# Fitting an antibody to the helical face of YoeB

How can a binder cover greasy side chains when positive charges stand right beside them? The endoribonuclease YoeB poses this problem on a mostly helical surface, where aromatic and aliphatic residues lie among lysines and arginines.

Target: MRLVFENQGWEDYTSWLKNDRKMLVRINKLIEDVLRDPFTGIGKPEPLKFHLPGAWSRRIDDEHRLVYLVTDEEIIVLAARYHY

Starting antibody Fv: VH: DVQLQESGPSLVKPSQTLSLTCSVTGDSVASDLWSWIRKFPGNRLEYMGYVYLEDIIYYNPSLKSRISITRDTSKNQYYLDLNSVTTEDTATYYCANDNYNYWGQGTLVTVSA VL: DIVLTQSPATLSVTPGNSVSLSCRASQSVFAFLHWYQQKSHESPRLLIKAATDRISGIPSRFSGSGSGTDFTLSINSVETEDFGMYFCQQELLGPITFGGGTKLEIK

Folding the sequences together gives this model.
């Protein structure tokens, strides 16, 4: 399974290295778990159905979410900041 | 005002467990990221691991089967346990919050028979 | 594991001159590279995070540049207090690793 970042997802992800490294390590833990099983695990995985079909969300914290698409071959990170 | 201080034995025998304590003042071990880093003879550094929150722990894969990093929030301390040491584990051990540039002074641990 | 190769191993400089220290990664680490200083008998000190971002309190004569595999720490007008060891470190998703270091010494 390949890990892919769309532009917004990459901007969010790399911003945490500069702004708050603790958030980066939280996101890394979530990504590891998404790669293991995209649909179950830590962070309360939820489908975003009508808003973004095929996409899922996991909680980074109370304010921020990891949003990703699941395809047959890829996990595509769309966002890693703010609520969906 | 954040201060970190390592404590523990300076000499450990091969095959034993190296146990170190980091005492933290001025910040809480419960709410931040806390690391162990060591410097070998010859000036080589190794990032050993960190603890952050109850379920976010990083261990260097080269140490994964031997290392444990834990904390005691009531004492505001966090700990390094390194099992089955050899002479190759002789190093200066630092506790750190490297995100904010807070470091202990380092403690030299020698592993020898 | 991502290997970080620092060069030169030793760099001799007269105070007042400028120097550049090199760090090369075995594969792209994007901007996930940090620079540390360690003087004799002191703990390491983070100078630059994320390739370019100088840490608060670090003198402006220190700067970082590069991305991907090639990174540079520049010291403009070296002062006597700058002598010591310099290490790069990466933390892209895999094992966190350090380079082997560059010793900056007086010429």
């Amino acid at each position: 399974m390949r890990l892919v970042f769309e532009n917004q997802g990459w901007e969010d992800y790399t911003s945490w290295l500069k702004n708050d490294r603790k958030m980066l390590v939280r996101i890394n833990k979530l990504i590891e778990d998404v790669l293991r099983d995209p649909f179950t695990g830590i962070g309360k995985p939820e489908p975003l159905k009508f808003h973004l079909p095929g996409a899922w969300s996991r909680r980074i914290d109370d304010e921020h979410r990891l949003v990703y698409l699941v395809t047959d071959e890829e996990i595509i990170v769309l966002a890693a900041r703010y609520h969906y | 005002d954040v201060q970190l201080q390592e404590s523990g034995p300076s000499l450990v025998k091969p095959s034993q467990t190296l146990s170190l304590t980091c005492s933290v003042t001025g910040d809480s071990v419960a709410s931040d990221l806390w690391s162990w880093i060591r410097k070998f003879p010859g000036n080589r550094l190794e990032y050993m691991g960190y603890v952050y929150l109850e379920d976010i722990i990083y261990y260097n894969p080269s140490l994964k089967s031997r290392i444990s990093i834990t904390r005691d929030t009531s004492k505001n301390q966090y700990y390094l346990d390194l099992n089955s040491v050899t002479t190759e584990d002789t190093a200066t051990y630092y506790c750190a919050n490297d995100n904010y540039n807070y470091w202990g002074q380092g403690t030299l641990v020698t592993v020898s028979a | 594991d991502i290997v970080l190769t620092q060069s030169p191993a030793t760099l001799s400089v007269t105070p007042g001159n400028s120097v550049s220290l090199s760090c090369r990664a075995s594969q792209s680490v994007f901007a996930f590279l940090h620079w540390y200083q360690q003087k004799s008998h002191e703990s390491p000190r983070l100078l630059i995070k994320a390739a370019t971002d100088r840490i608060s309190g670090i003198p402006s004569r220190f700067s970082g540049s590069g991305s991907g595999t090639d990174f540079t720490l520049s010291i403009n007008s070296v002062e006597t207090e700058d002598f010591g060891m310099y290490f790069c470190q990466q933390e892209l998703l895999g094992p966190i690793t350090f380079g082997g270091g560059t010793k900056l010494e007086i010429k």

Structures and binding effects alike are computed, not measured, and may be mistaken. Antibody residues are marked HC (heavy chain) or LC (light chain) and numbered sequentially along each chain. Unmarked residues belong to YoeB. Each candidate is built on the running best and compared with it.

## 1. HC Tyr52 to Phe

HC Tyr52, in CDR-H2, packs against Lys22 and Val25 and hydrogen-bonds to Arg26. Would a Phe version bind better or worse?

Worse; predicted binding drops. Phe touches all three residues but cannot make the hydrogen bond, which probably explains the loss. HC Leu33 also slips off Lys22.

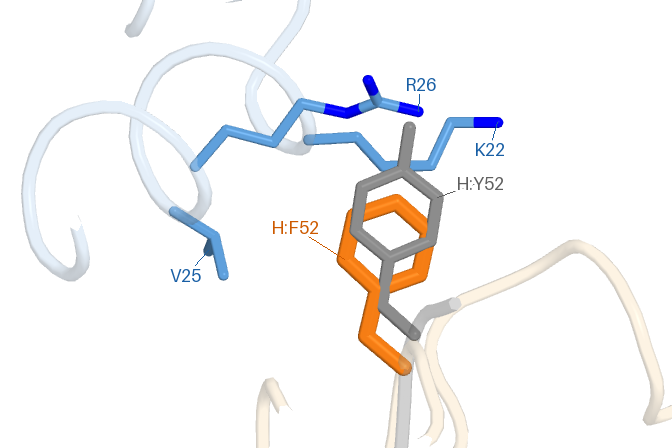
HC Tyr52 to Phe near Lys22, Val25 and Arg26, with the old side chain gray, the new one orange and target residues blue. These views use one predicted model apiece and draw its polar contacts as dashes; the text goes by what most predictions agree on, which may be fewer bonds.

## 2. HC Ile56 to Val

HC Ile56, also in CDR-H2, rests on Val25, Arg26 and Lys29. Does shortening it to Val enhance affinity, reduce it or leave it alone?

It sharply reduces predicted affinity, and the antibody has no reliable placement. Ile's extra carbon may be needed to reach this patch, though no contacts are available to confirm that.

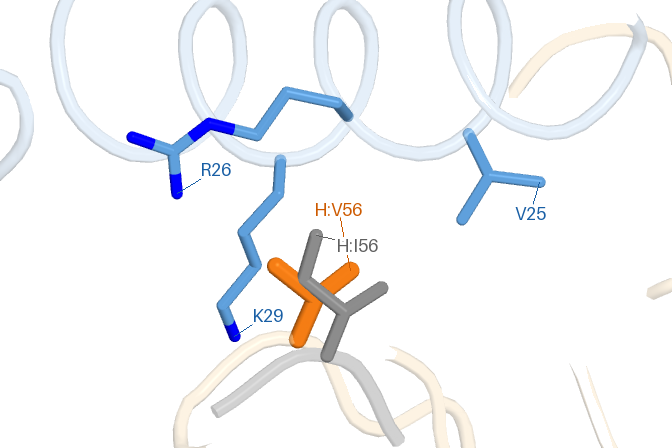
HC Ile56 to Val beside Val25, Arg26 and Lys29.

## 3. LC Lys49 to Tyr

The framework residue LC Lys49 lies against Lys18 and hydrogen-bonds to its backbone. Does Tyr hold the target more tightly or more loosely?

More tightly, by prediction, so this becomes the running best. Tyr hydrogen-bonds to the Leu17 backbone and packs against Leu17 and Arg21. LC Leu93 gains Leu3, Phe5 and Tyr13, while LC His34 and LC Glu91 lose Leu17 and HC Leu33 loses Lys22. A neutral ring plausibly suits this positive neighborhood better than another lysine.

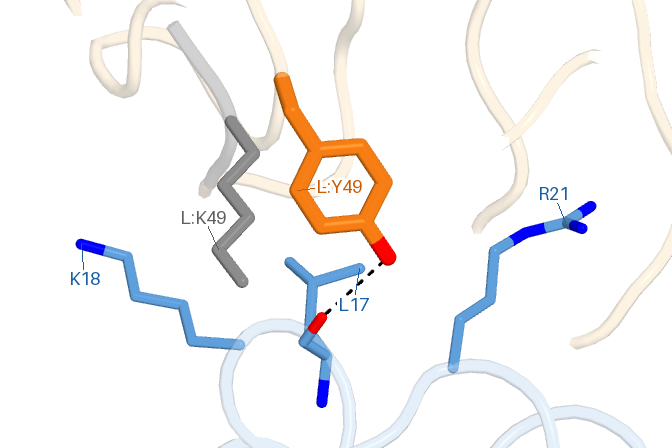
LC Lys49 to Tyr with Leu17, Lys18 and Arg21.

## 4. LC Ala31 to Glu

LC Ala31, in CDR-L1, only grazes Leu17. How well does the antibody bind with Glu here?

About as well as before, the prediction says, and Ala stays. Glu brushes Leu17 and Lys18 without forming a salt bridge, so its charge seems to add little.

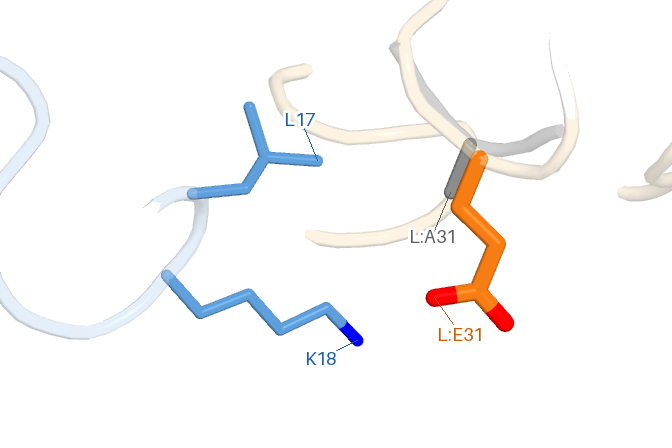
LC Ala31 to Glu next to Leu17 and Lys18.

## 5. LC Glu91 to Tyr

LC Glu91, in CDR-L3, packs against Arg21 and forms a salt bridge with it. Is Tyr an upgrade?

No, it is a steep predicted downgrade, with no trustworthy binding arrangement. Losing Arg21's charge partner is a likely cause, and the bulky ring may also crowd the site.

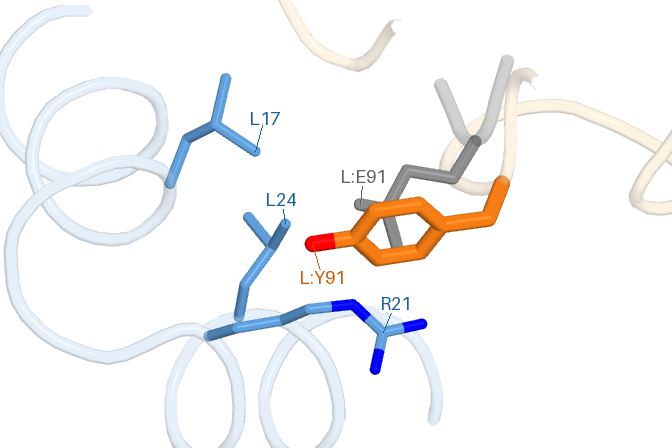
LC Glu91 to Tyr, overlaid on the earlier design's pose, with Leu17, Arg21 and Leu24.

## 6. HC Tyr52 to Gln

In the running best, HC Tyr52 leans on Lys22 and Arg26. Is a Gln version a better or worse one to order?

Worse; modelled binding falls. Gln packs against Lys22 and hydrogen-bonds to its backbone, but gives up Arg26, and LC Leu93 loses Leu3 and Phe5. A flexible amide seems a poor substitute for a broad ring.

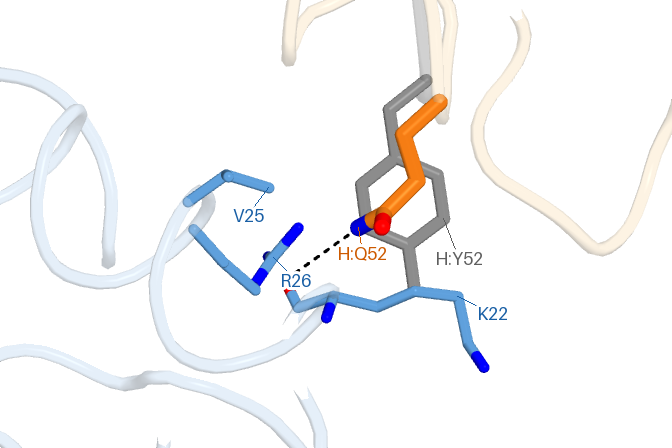
HC Tyr52 to Gln among Lys22, Val25 and Arg26.

## 7. HC Asn99 to Asp and LC Ala31 to Glu

HC Asn99, in CDR-H3, just reaches Arg21, and LC Ala31 just reaches Leu17. Is making both acidic enhancing, reducing or neutral for affinity?

Neutral in the prediction, so neither change is kept. The Asp forms salt bridges with Arg21 and Lys22, while the Glu only skims Leu17. The cost of pulling charges out of water may cancel what the bridges offer.

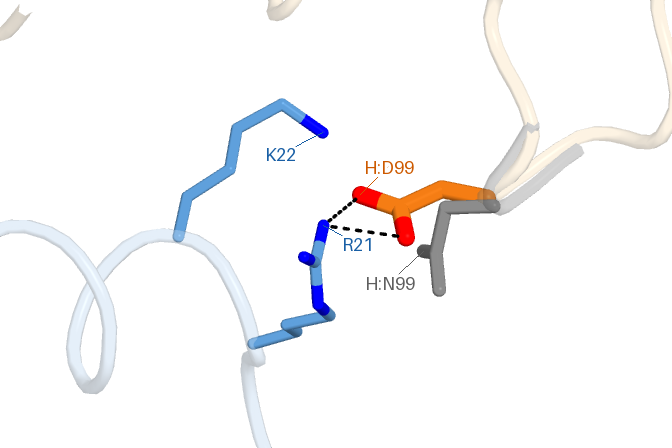
HC Asn99 to Asp with Arg21 and Lys22.

## 8. HC Leu33 to Tyr

HC Leu33, in CDR-H1, sits against Val25. Does Tyr tighten or loosen the grip?

The predicted grip is far looser, and the antibody's position becomes uncertain. The space beside Val25 may accept a leucine but not a long, rigid ring with a polar tip.

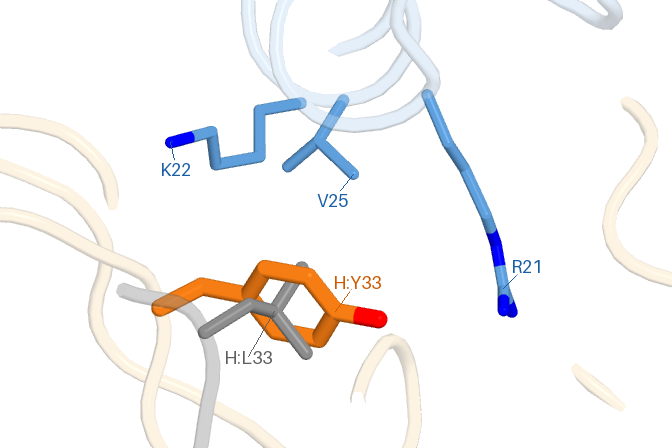
HC Leu33 to Tyr near Arg21, Lys22 and Val25.

## 9. LC Ala31 to Phe

LC Ala31 still makes only glancing contact with Leu17. How does binding fare with Phe?

It is predicted to improve, and this candidate becomes the running best. The ring covers Thr14, Leu17 and Lys18. LC Phe30 picks up Thr14, and LC His34 and LC Glu91 regain Leu17. In this design, Phe appears to bury surface that Ala leaves open.

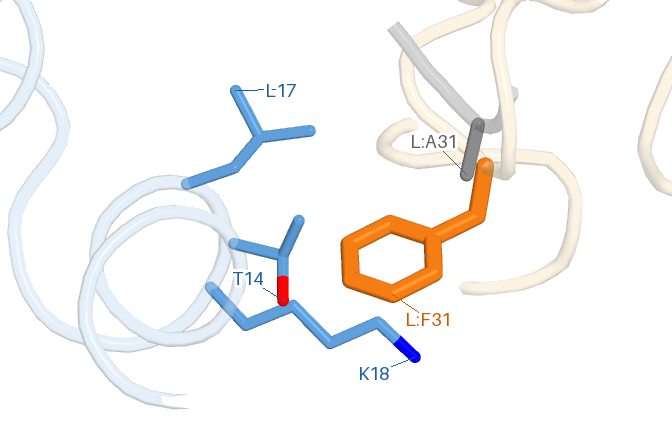
LC Ala31 to Phe with Thr14, Leu17 and Lys18.

## 10. HC Leu53 to Gly and LC Phe32 to Val

HC Leu53, in CDR-H2, hardly meets Arg26, whereas LC Phe32, in CDR-L1, contacts Tyr13, Thr14, Leu17 and Leu24. Is shrinking both an upgrade?

No, it is a large computed downgrade, and no dependable complex emerges. Val probably cannot fill the ring's place, but Gly could also loosen its loop, and this candidate cannot separate the two effects.

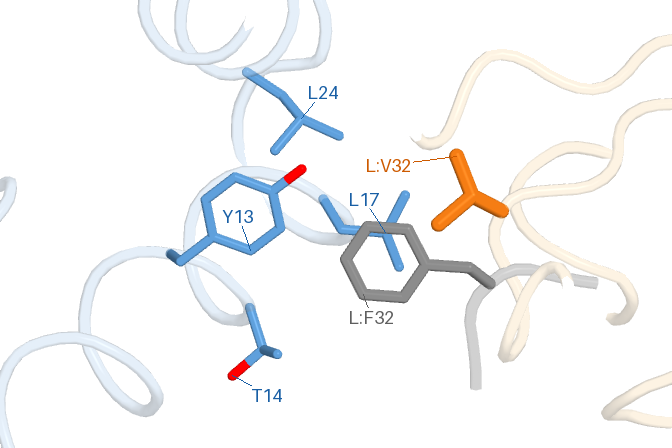
LC Phe32 to Val facing Tyr13, Thr14, Leu17 and Leu24.

## 11. HC Asn99 to Asp and LC Pro95 to Val

HC Asn99 lightly touches Arg21 and Lys22, and LC Pro95, in CDR-L3, has no lasting target contact. Would the double change bind better or worse?

Better; predicted binding rises, and both changes join the running best. Neither new residue holds steadily to the target. Instead, HC Asp98 gains a salt bridge with Lys22, HC Tyr100 a hydrogen bond to Arg21, and LC Leu93 a backbone hydrogen bond to Tyr13. LC Phe30 loses Thr14 and LC Leu92 loses Trp10. The loops may settle differently, but neither change can be credited alone.

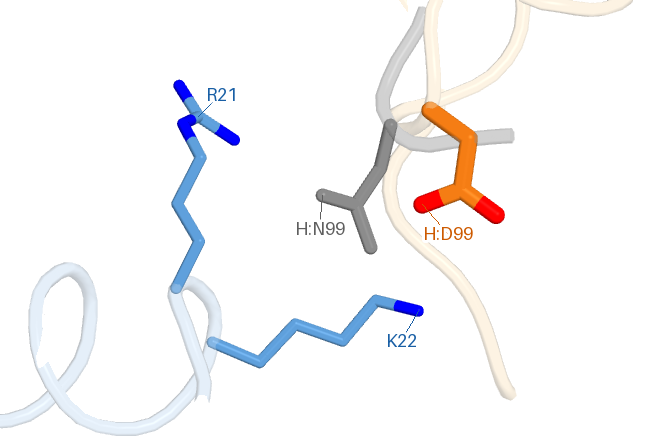
HC Asn99 to Asp alongside Arg21 and Lys22.

## 12. HC Tyr52 to Phe and HC Tyr100 to Thr

HC Tyr52 now packs against Lys22 and Val25, while HC Tyr100, in CDR-H3, hydrogen-bonds to Arg21. Should this pair of changes be classed as enhancing, reducing or neutral?

Neutral for predicted affinity, and both tyrosines stay. Phe keeps the packing, but Thr has no stable target contact. HC Asp99 takes over the Lys22 salt bridge from HC Asp98, and HC Ile56 gains Lys29, perhaps offsetting the lost hydrogen bond.

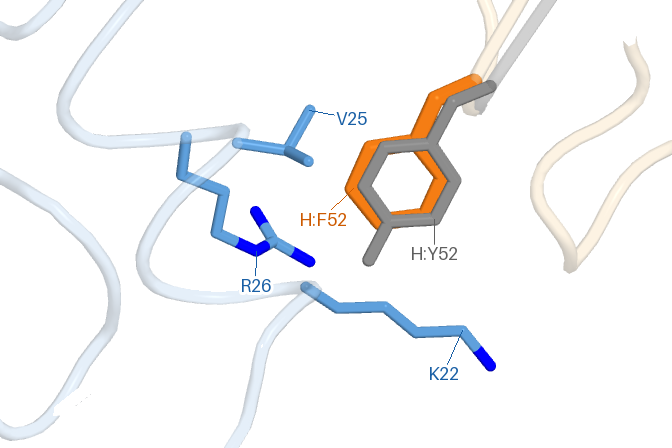
HC Tyr52 to Phe with Lys22, Val25 and Arg26.

## 13. LC Phe31 to Glu

LC Phe31 lies across Thr14, Leu17 and Lys18. Does Glu bind more tightly or more loosely?

Neither; modelled binding is about the same, and Phe is retained. Glu only grazes Leu17. The HC Asp98 bridge to Lys22, the HC Tyr100 bond to Arg21 and the LC Glu91 contact with Leu17 disappear. Meanwhile HC Ile56 gains Lys29, LC Phe32 gains Trp10 and LC Asp53 gains Lys18. These shifts may compensate, so the ring's earlier benefit seems to depend on context.

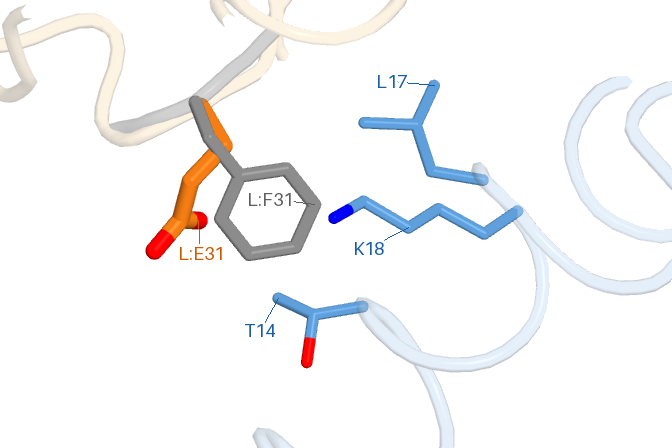
LC Phe31 to Glu beside Thr14, Leu17 and Lys18.

## 14. HC Tyr52 to Phe

HC Tyr52 still rests on Lys22 and Val25. With Phe as the only change, how well does the antibody bind?

Its expected binding is much as before, so Tyr remains. Phe makes the same contacts. Unlike in candidate 1, there is no hydrogen bond to Arg26 to lose, which probably makes the hydroxyl dispensable.

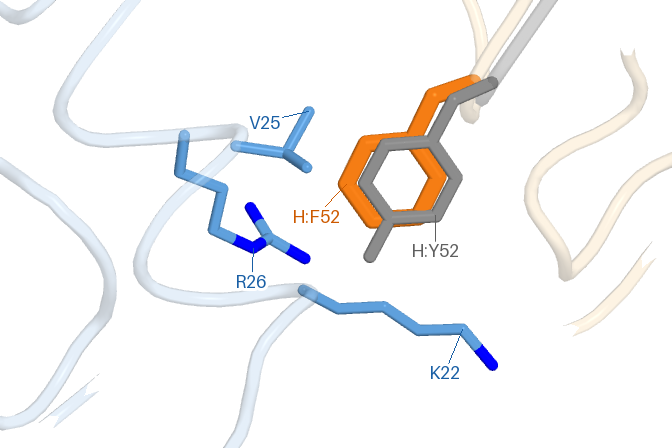
HC Tyr52 to Phe near Lys22, Val25 and Arg26.

## 15. LC Phe32 to His

LC Phe32 nestles against Tyr13, Thr14, Leu17 and Leu24. Is His an upgrade?

No, it is a predicted downgrade. His keeps the first three contacts but misses Leu24, and HC Asp98 loses its bridge to Lys22. The smaller, more polar ring probably fits this greasy patch less well.

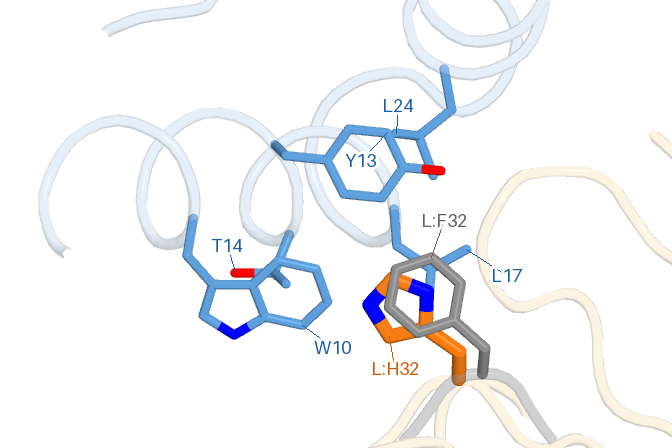
LC Phe32 to His with Trp10, Tyr13, Thr14, Leu17 and Leu24.

## What this surface asks of a binder

The best design overall is candidate 11, which carries LC Lys49 to Tyr, LC Ala31 to Phe, LC Pro95 to Val and HC Asn99 to Asp. It is predicted to bind far better than the start, with a confidently modelled interface.

Final sequence: VH: DVQLQESGPSLVKPSQTLSLTCSVTGDSVASDLWSWIRKFPGNRLEYMGYVYLEDIIYYNPSLKSRISITRDTSKNQYYLDLNSVTTEDTATYYCANDDYNYWGQGTLVTVSA VL: DIVLTQSPATLSVTPGNSVSLSCRASQSVFFFLHWYQQKSHESPRLLIYAATDRISGIPSRFSGSGSGTDFTLSINSVETEDFGMYFCQQELLGVITFGGGTKLEIK

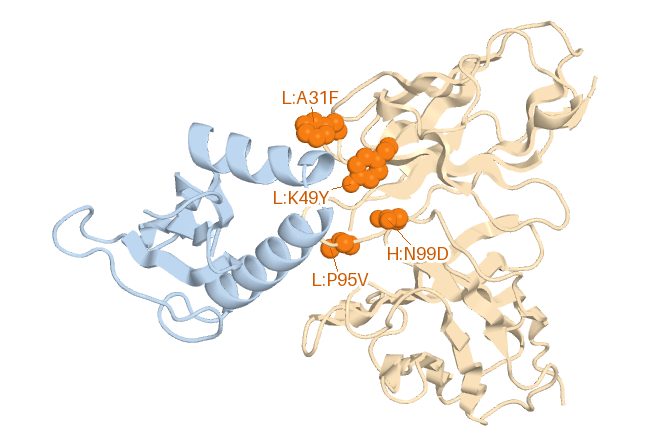
The whole final complex, with YoeB pale blue, the antibody pale orange and side chains that differ from the start as orange spheres.

The predictions favor aromatic cover around Leu17: LC Phe32 reaching through to Leu24, and LC Tyr49 bonding to the target backbone. LC Phe31 helps when introduced but later proves replaceable. At the edges, LC Phe30 covers Trp10, and LC Leu93 meets Leu3, Phe5 and Tyr13.

Around Val25 and Arg26, they favor the aliphatic HC Leu33 and HC Ile56, with a ring at HC 52 whose hydroxyl seems to matter only when it has a partner. The positive residues are met by acids: LC Glu91 at Arg21, HC Asp98 at Arg21 and Lys22, HC Asp32 at Lys22, and LC Asp53 at Lys18. Adding more acids brings no automatic gain.

The predictions argue against lysine at LC 49, trading LC Glu91 or HC Leu33 for a bulky tyrosine, trimming HC Ile56, and putting smaller polar side chains in place of the rings at HC 52 and LC 32.